The target is a sulfurtransferase TusA family protein from Piscirickettsiaceae.

Target sequence: MPEALEIDATGLKCPMPVIKLQQQVRRCEPGQLLKLLTTDKAAEKDVRSWCRLNRHDFLSIETLSQHQLLTIRVNAKES

Starting nanobody, numbered sequentially: QVQLVESGGGLVQAGGTLKLSCAASGSTSSIAFMAWYRQAPGKQRELVASIVLPGLIKYADSVKGRFTISKDNAENTLYLRMNSLKPEDTAVYYCKAISMEYDEYEEYWGQGTQVTVSS

The two are predicted to dock like this:
Amino acid sequence: MPEALEIDATGLKCPMPVIKLQQQVRRCEPGQLLKLLTTDKAAEKDVRSWCRLNRHDFLSIETLSQHQLLTIRVNAKES
Amino acid sequence: QVQLVESGGGLVQAGGTLKLSCAASGSTSSIAFMAWYRQAPGKQRELVASIVLPGLIKYADSVKGRFTISKDNAENTLYLRMNSLKPEDTAVYYCKAISMEYDEYEEYWGQGTQVTVSS
């Protein structure tokens, strides 16, 4: 199983979390799992929309006491 | 370094149409976000419309259905088409860009272009 890469976007307000996600995805091979740490509650909607537009998988969200943890899988398929 | 230059502002009657342009030059390949903000006299600068490239678009509620943001990637130019203009839309409109490489980002602003809507 490939190790998940963590992206720390805590303390950042939208649109910065999704921008950081996008930059990391450019460097990923298909199948890579990414875990995005966020504190801005609005980031989830941005990330879900971004994944849909770019055909990546939004796998899960965990709500922790001070953070959200979003898990995404990078796909190779681009249209 | 990115430079942003707005144009297309002017005086228009209520109900009219304007199209704003924001030409980006310099190191534009790392631009990940562009937006239009506006600032009326005595008020704070507010978001009007934004795009996270390649296509995540948002609008302020006050302009939904009337304004359209778009970007021409070949010309590195951000547009704002403004229809059904109201006196409340009177403001200086600013272009913003965020460039990002890895964990470093920079914010850039244009000089602004005045839009005045008369009744």

All structures and binding outcomes here are predictions from modelled interfaces, not measurements.

## Step 1: Phe33 and Gly55

Problem: The binder's Phe33, in CDR1, rests on target Pro15 and Ile19; its Gly55, in CDR2, grazes target Leu53. Which way does predicted binding move with Phe33 to Leu and Gly55 to Ile?

Solution: Downward, so the starting sequence remains the working design. No reliable pose emerges. Losing the ring or crowding the loop could be responsible.

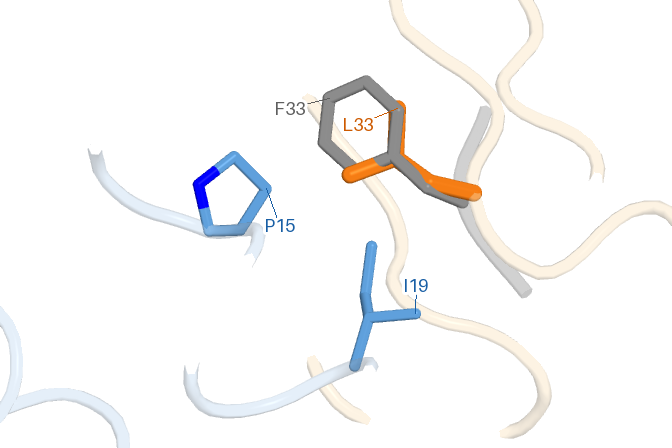
Phe33 to Leu beside Pro15 and Ile19, with the old side chain gray, the new orange and target residues blue. The close-ups each come from a single predicted structure, whose polar contacts are dashed; the text counts only contacts that most of the models share.

## Step 2: Pro54

Problem: Pro54, in CDR2, brushes target Gln22, Trp50 and Asn54. Does Pro54 to Leu leave predicted binding intact?

Solution: Yes, essentially untouched; the change is not retained. Leucine meets Gln22 and hydrogen-bonds to Asn54 through the backbone, but binder Val52 loses target Val18, perhaps offsetting this.

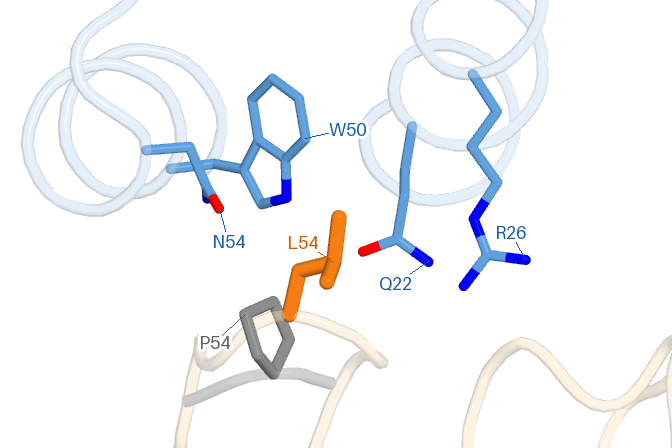
Pro54 to Leu near Gln22, Arg26, Trp50 and Asn54.

## Step 3: Val52

Problem: Val52, in CDR2, touches target Val18. Keep, cut or indifferent on Val52 to Tyr?

Solution: Indifferent; predicted binding is flat, and valine stays. Tyrosine spans target Pro15, Val18 and Ile19 and hydrogen-bonds to Asp46, yet these contacts bring no clear gain.

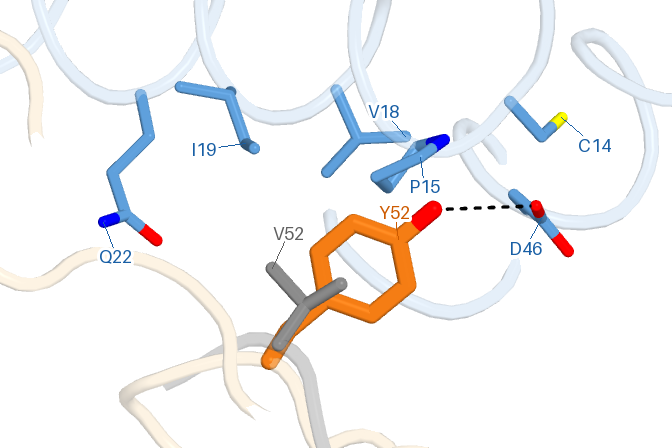
Val52 to Tyr near Pro15, Val18, Ile19 and Asp46.

## Step 4: Phe33 and Val52

Problem: Phe33 covers target Pro15 and Ile19, and Val52 meets Val18. Where does predicted binding go with Phe33 to Trp and Val52 to Tyr?

Solution: Upward; both enter the working design. Both rings contact Pro15 and Ile19, Tyr52 also reaches Val18, and binder Ala32 gains a backbone hydrogen bond to target Gln22. Since Tyr52 alone was neutral, tryptophan probably covers this hydrophobic patch better, at least alongside tyrosine.

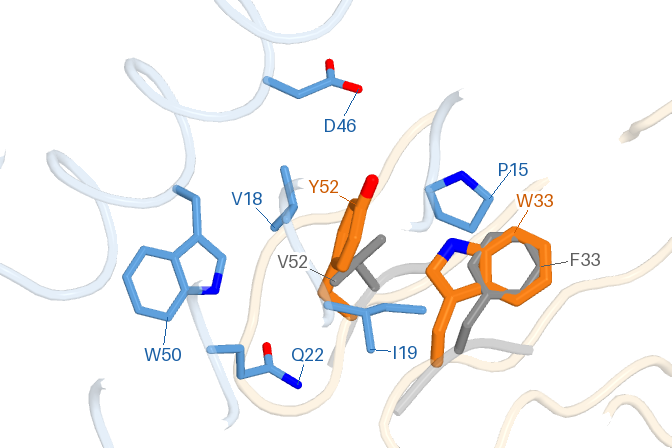
Phe33 to Trp and Val52 to Tyr near Pro15, Val18 and Ile19.

## Step 5: Ile98 and Met100

Problem: In CDR3, Ile98 touches target Pro15, Met16 and Ile19, while Met100 touches Ile19 and Gln23. Does predicted binding survive Ile98 to Trp and Met100 to Tyr?

Solution: No, it suffers badly, and both are dropped. The complex cannot be modelled convincingly; two added rings may be too bulky here.

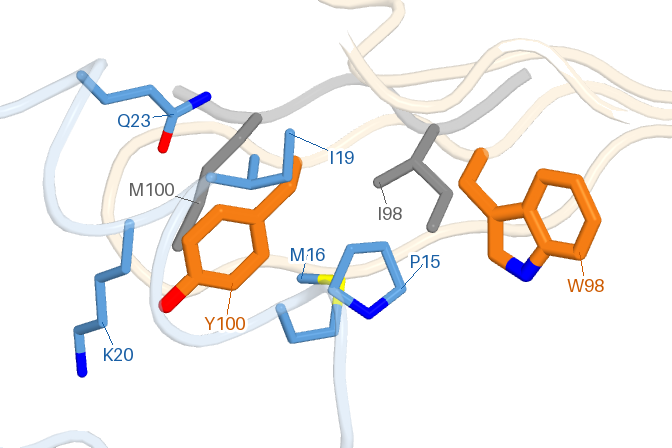
Ile98 to Trp and Met100 to Tyr near Met16, Ile19 and Gln23.

## Step 6: Trp33 and Tyr52

Problem: Both residues lie against target Pro15 and Ile19, and Tyr52 against Val18 too. What is the call on Trp33 to Tyr and Tyr52 to Ile?

Solution: Cut; predicted binding worsens. Tyr33 retains both partners, but Ile52 misses Ile19, and binder Ala32 loses its bond to target Gln22. The smaller pair probably covers the patch less fully.

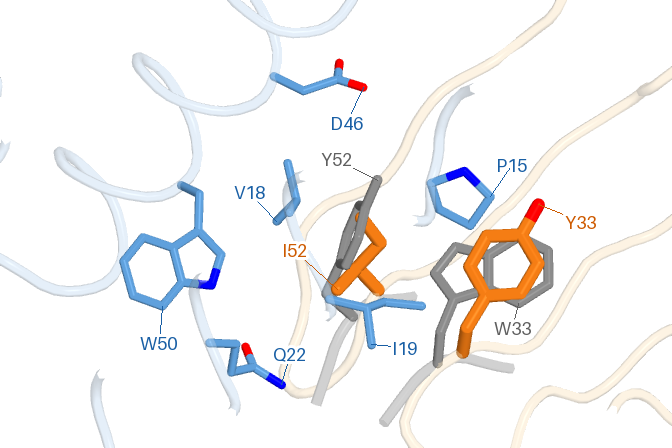
Trp33 to Tyr and Tyr52 to Ile near Pro15, Val18 and Ile19.

## Step 7: Ile98 and Tyr105

Problem: Ile98 meets target Pro15, Met16 and Ile19; Tyr105, also in CDR3, meets Met16. Which way do Ile98 to Pro and Tyr105 to Asp send predicted binding?

Solution: Sharply downward; neither stays. The binder's placement becomes uncertain. Proline may distort the backbone, and aspartate is a poor partner for nonpolar Met16.

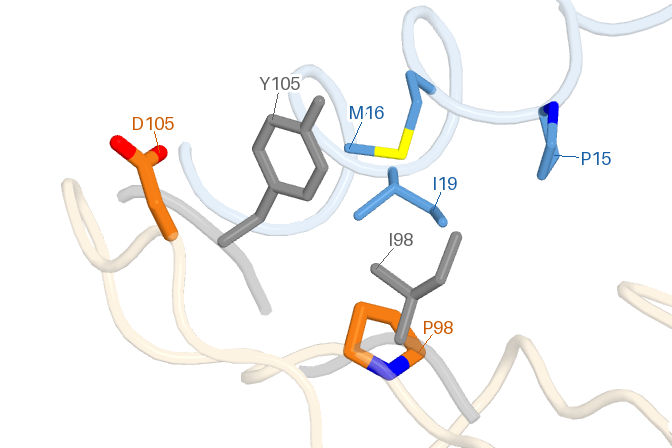
Ile98 to Pro and Tyr105 to Asp near Pro15, Met16 and Ile19.

## Step 8: Trp33 and Tyr52

Problem: These rings still cover target Pro15, Val18 and Ile19 between them. Do Trp33 to Ile and Tyr52 to Ile preserve predicted binding?

Solution: No, they impair it severely and are discarded. No dependable pose remains. Only position 33 differs from step 6, suggesting that an aromatic ring matters there.

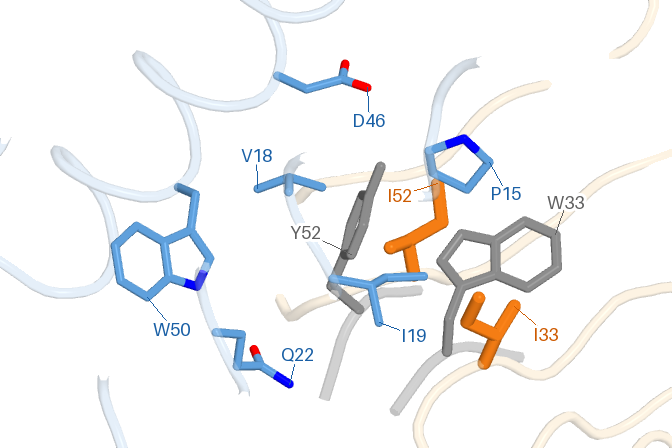
Trp33 to Ile and Tyr52 to Ile near Pro15, Val18 and Ile19.

## Step 9: Lys58 and Ile98

Problem: Lys58, in CDR2, forms a salt bridge with target Asp46; Ile98 touches Pro15, Met16 and Ile19. Keep, cut or indifferent on Lys58 to Tyr and Ile98 to Met?

Solution: Cut; predicted binding is far worse, with no trustworthy pose. Tyrosine cannot supply the charge pairing, though flexible methionine may also fit less well.

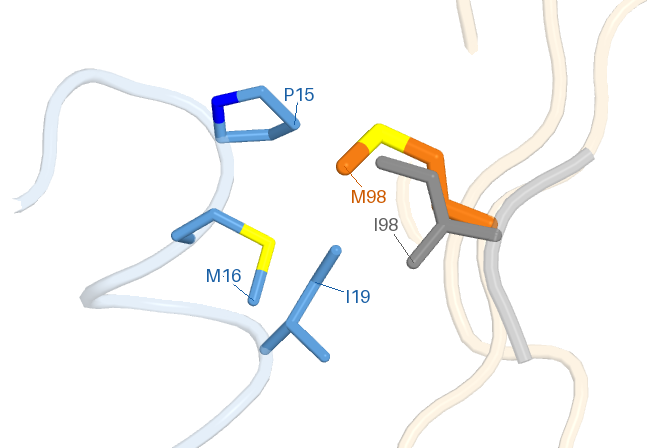
Ile98 to Met near Pro15, Met16 and Ile19.

## Step 10: Leu56 and Ile98

Problem: Leu56, in CDR2, contacts target Asp46, Ser49, Trp50 and Leu53; Ile98 sits against Pro15, Met16 and Ile19. How does predicted binding move with Leu56 to Val and Ile98 to Lys?

Solution: Steeply downward; both are rejected. The model finds no credible arrangement. Valine shortens the reach, and lysine probably puts charge against a nonpolar surface.

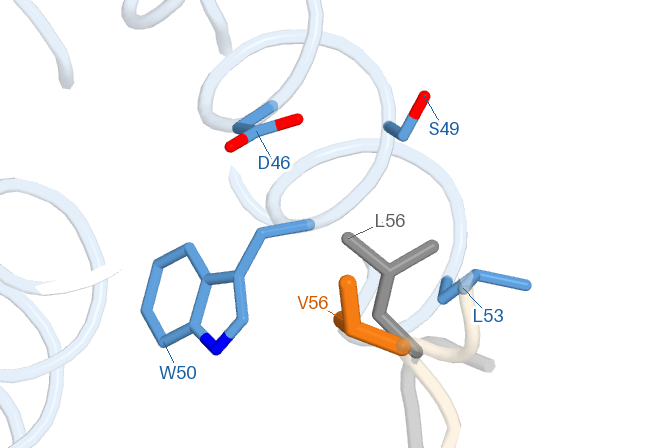
Leu56 to Val near Asp46, Ser49, Trp50 and Leu53.

## Step 11: Leu56 and Tyr102

Problem: Leu56 has those same neighbours, and Tyr102, in CDR3, leans on target Arg27. Does predicted binding hold with Leu56 to Ala and Tyr102 to His?

Solution: No, it weakens, so neither is kept. Ala56 retains only target Ser49, and His102 just skims Gln23 and Arg27. Reduced packing at either site could explain the decline.

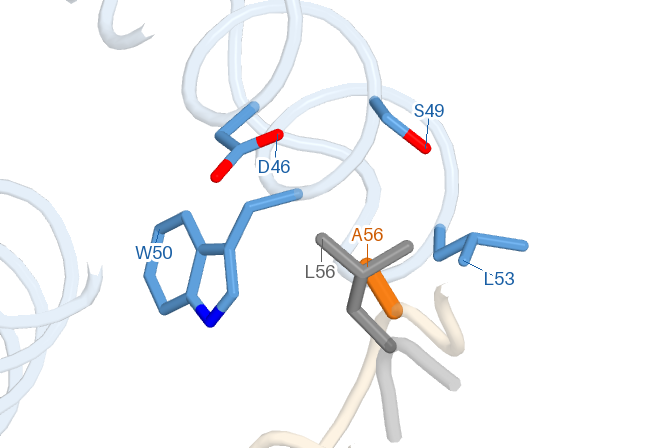
Leu56 to Ala near Asp46, Ser49, Trp50 and Leu53.

## Step 12: Met100 and Glu107

Problem: Met100 touches target Ile19 and Gln23; Glu107, in CDR3, has no lasting target contact. What is the call on Met100 to Glu and Glu107 to Asp?

Solution: Keep; predicted binding improves, and both join the working design. Glu100 hydrogen-bonds to target Gln23 and forms a salt bridge with Arg27, while Asp107 has no persistent partner. An acid plausibly suits this polar, positive edge, although neither change is tested alone.

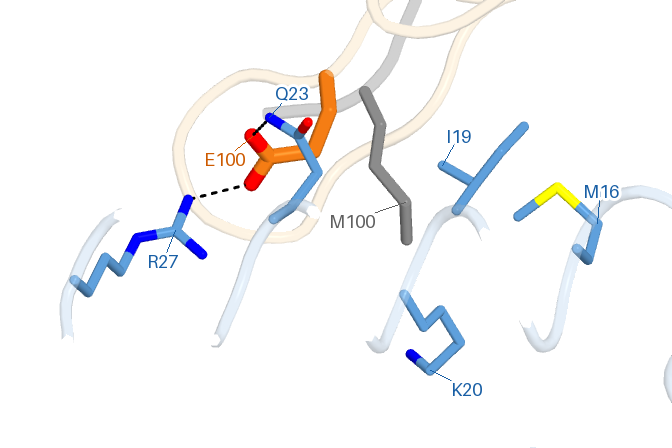
Met100 to Glu near Ile19, Lys20, Gln23 and Arg27.

## Step 13: Tyr52 and Leu53

Problem: Tyr52 contacts target Pro15, Val18, Ile19 and Trp50; binder Leu53, in CDR2, makes a backbone hydrogen bond to target Gln22. Where do Tyr52 to Asp and Leu53 to Ile take predicted binding?

Solution: Far downward; both are abandoned. The pose is no longer well defined. Burying an acid is probably costly, and isoleucine's branching may disturb the loop.

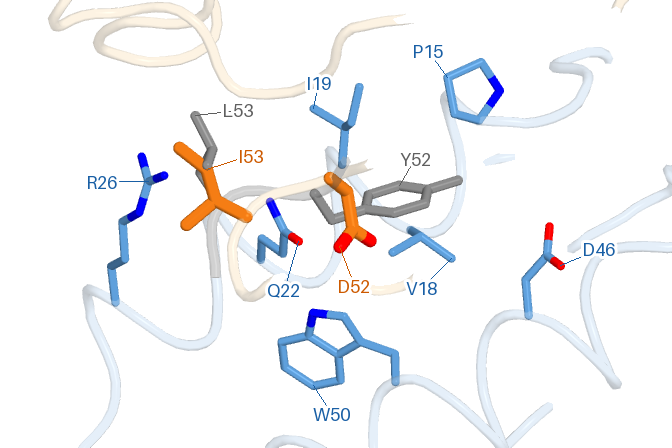
Tyr52 to Asp and Leu53 to Ile near Val18, Ile19 and Gln22.

## Step 14: Ser29 and Pro54

Problem: Ser29, in CDR1, grazes target Arg26. Pro54 touches target Gln22 and has backbone hydrogen bonds to Trp50 and Asn54. Do Ser29 to Pro and Pro54 to Ile leave predicted binding intact?

Solution: Yes, about unchanged; neither is adopted. Pro29 makes no stable contact, while Ile54 nestles against target Gln22, Arg26, Trp50 and Asn54. Binder Tyr52 loses Trp50 and Leu56 loses Asp46, so gains and losses may cancel.

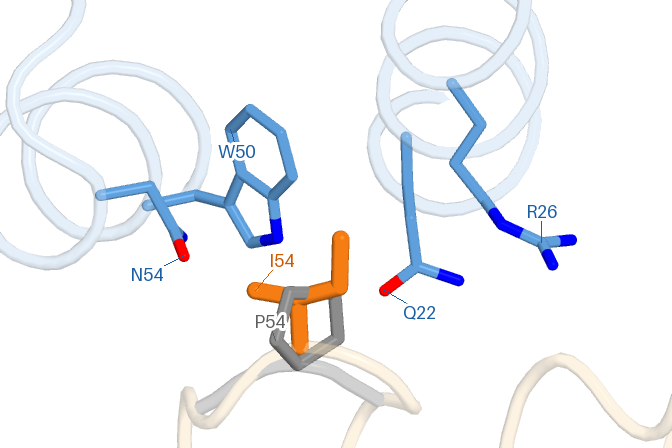
Pro54 to Ile near Gln22, Arg26, Trp50 and Asn54.

## Step 15: Pro54

Problem: Pro54 still meets target Gln22, Trp50 and Asn54. Keep, cut or indifferent on Pro54 to Leu in the present working design?

Solution: Keep; predicted binding improves greatly. Leu54 fits against target Gln22, Arg26 and Trp50, with backbone hydrogen bonds to Gln22 and Asn54, and binder Leu53 gains Arg26. The same change was neutral in step 2, so the intervening changes may position the loop to benefit. The contacts alone do not explain why step 14's similar isoleucine brought no gain.

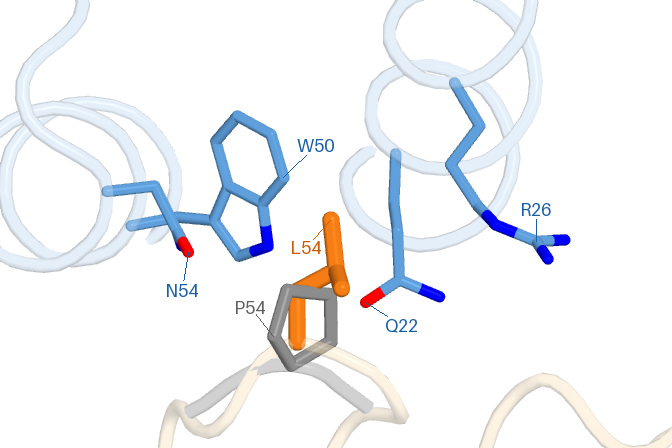
Pro54 to Leu near Gln22, Arg26, Trp50 and Asn54.

## Step 16: Tyr52 and Leu56

Problem: Tyr52 covers target Pro15, Val18 and Ile19; Leu56 touches Ser49 and Trp50. Which way does predicted binding move with Tyr52 to Leu and Leu56 to Met?

Solution: Downward; both are left out. Leu52 gains target Gln22 and Trp50 but loses Pro15, while Met56 adds Val18 and Asp46. The new contacts may not compensate for the missing ring.

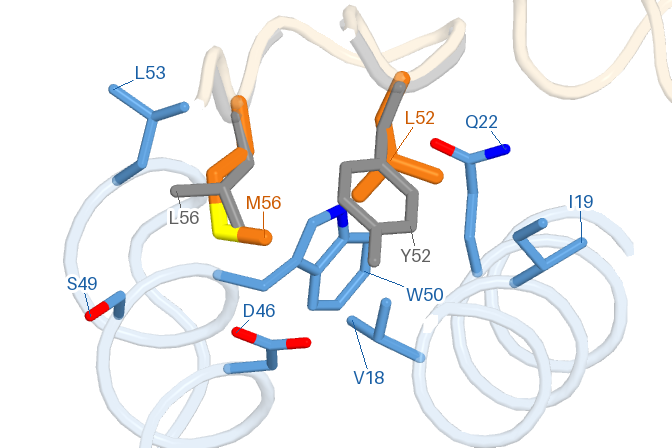
Tyr52 to Leu and Leu56 to Met near Val18, Ile19, Ser49 and Trp50.

## What the target wants

The best design, from step 15, carries Trp33, Tyr52, Leu54, Glu100 and Asp107. Its interface is confidently modelled, and its predicted binding is far better than the start's.

Final sequence: QVQLVESGGGLVQAGGTLKLSCAASGSTSSIAWMAWYRQAPGKQRELVASIYLLGLIKYADSVKGRFTISKDNAENTLYLRMNSLKPEDTAVYYCKAISEEYDEYEDYWGQGTQVTVSS

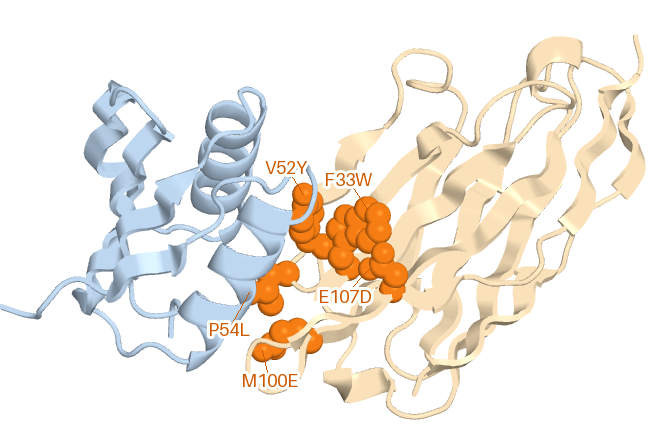
The final complex, target pale blue and binder pale orange, with side chains that differ from the start as orange spheres.

The predictions favor hydrophobic cover for target Pro15, Met16, Val18 and Ile19, supplied by binder Trp33 and Tyr52 together, with Ile98 and Tyr105 alongside. With these in place and Glu100 present, they favor leucine at binder position 54, against target Gln22, Arg26 and Trp50, and retaining Leu56 beside Ser49 and Trp50.

Around this core, the favored design pairs opposite charges: binder Lys58 with target Asp46, Glu100 with Arg27, and Asp103 with Lys20. Binder positions 32, 53 and 54 add backbone hydrogen bonds to target Gln22.

The predictions argue against removing the ring at binder position 33, shrinking 52 or 56, putting charge on the hydrophobic patch, or replacing Ile98, though all these warnings come from paired changes.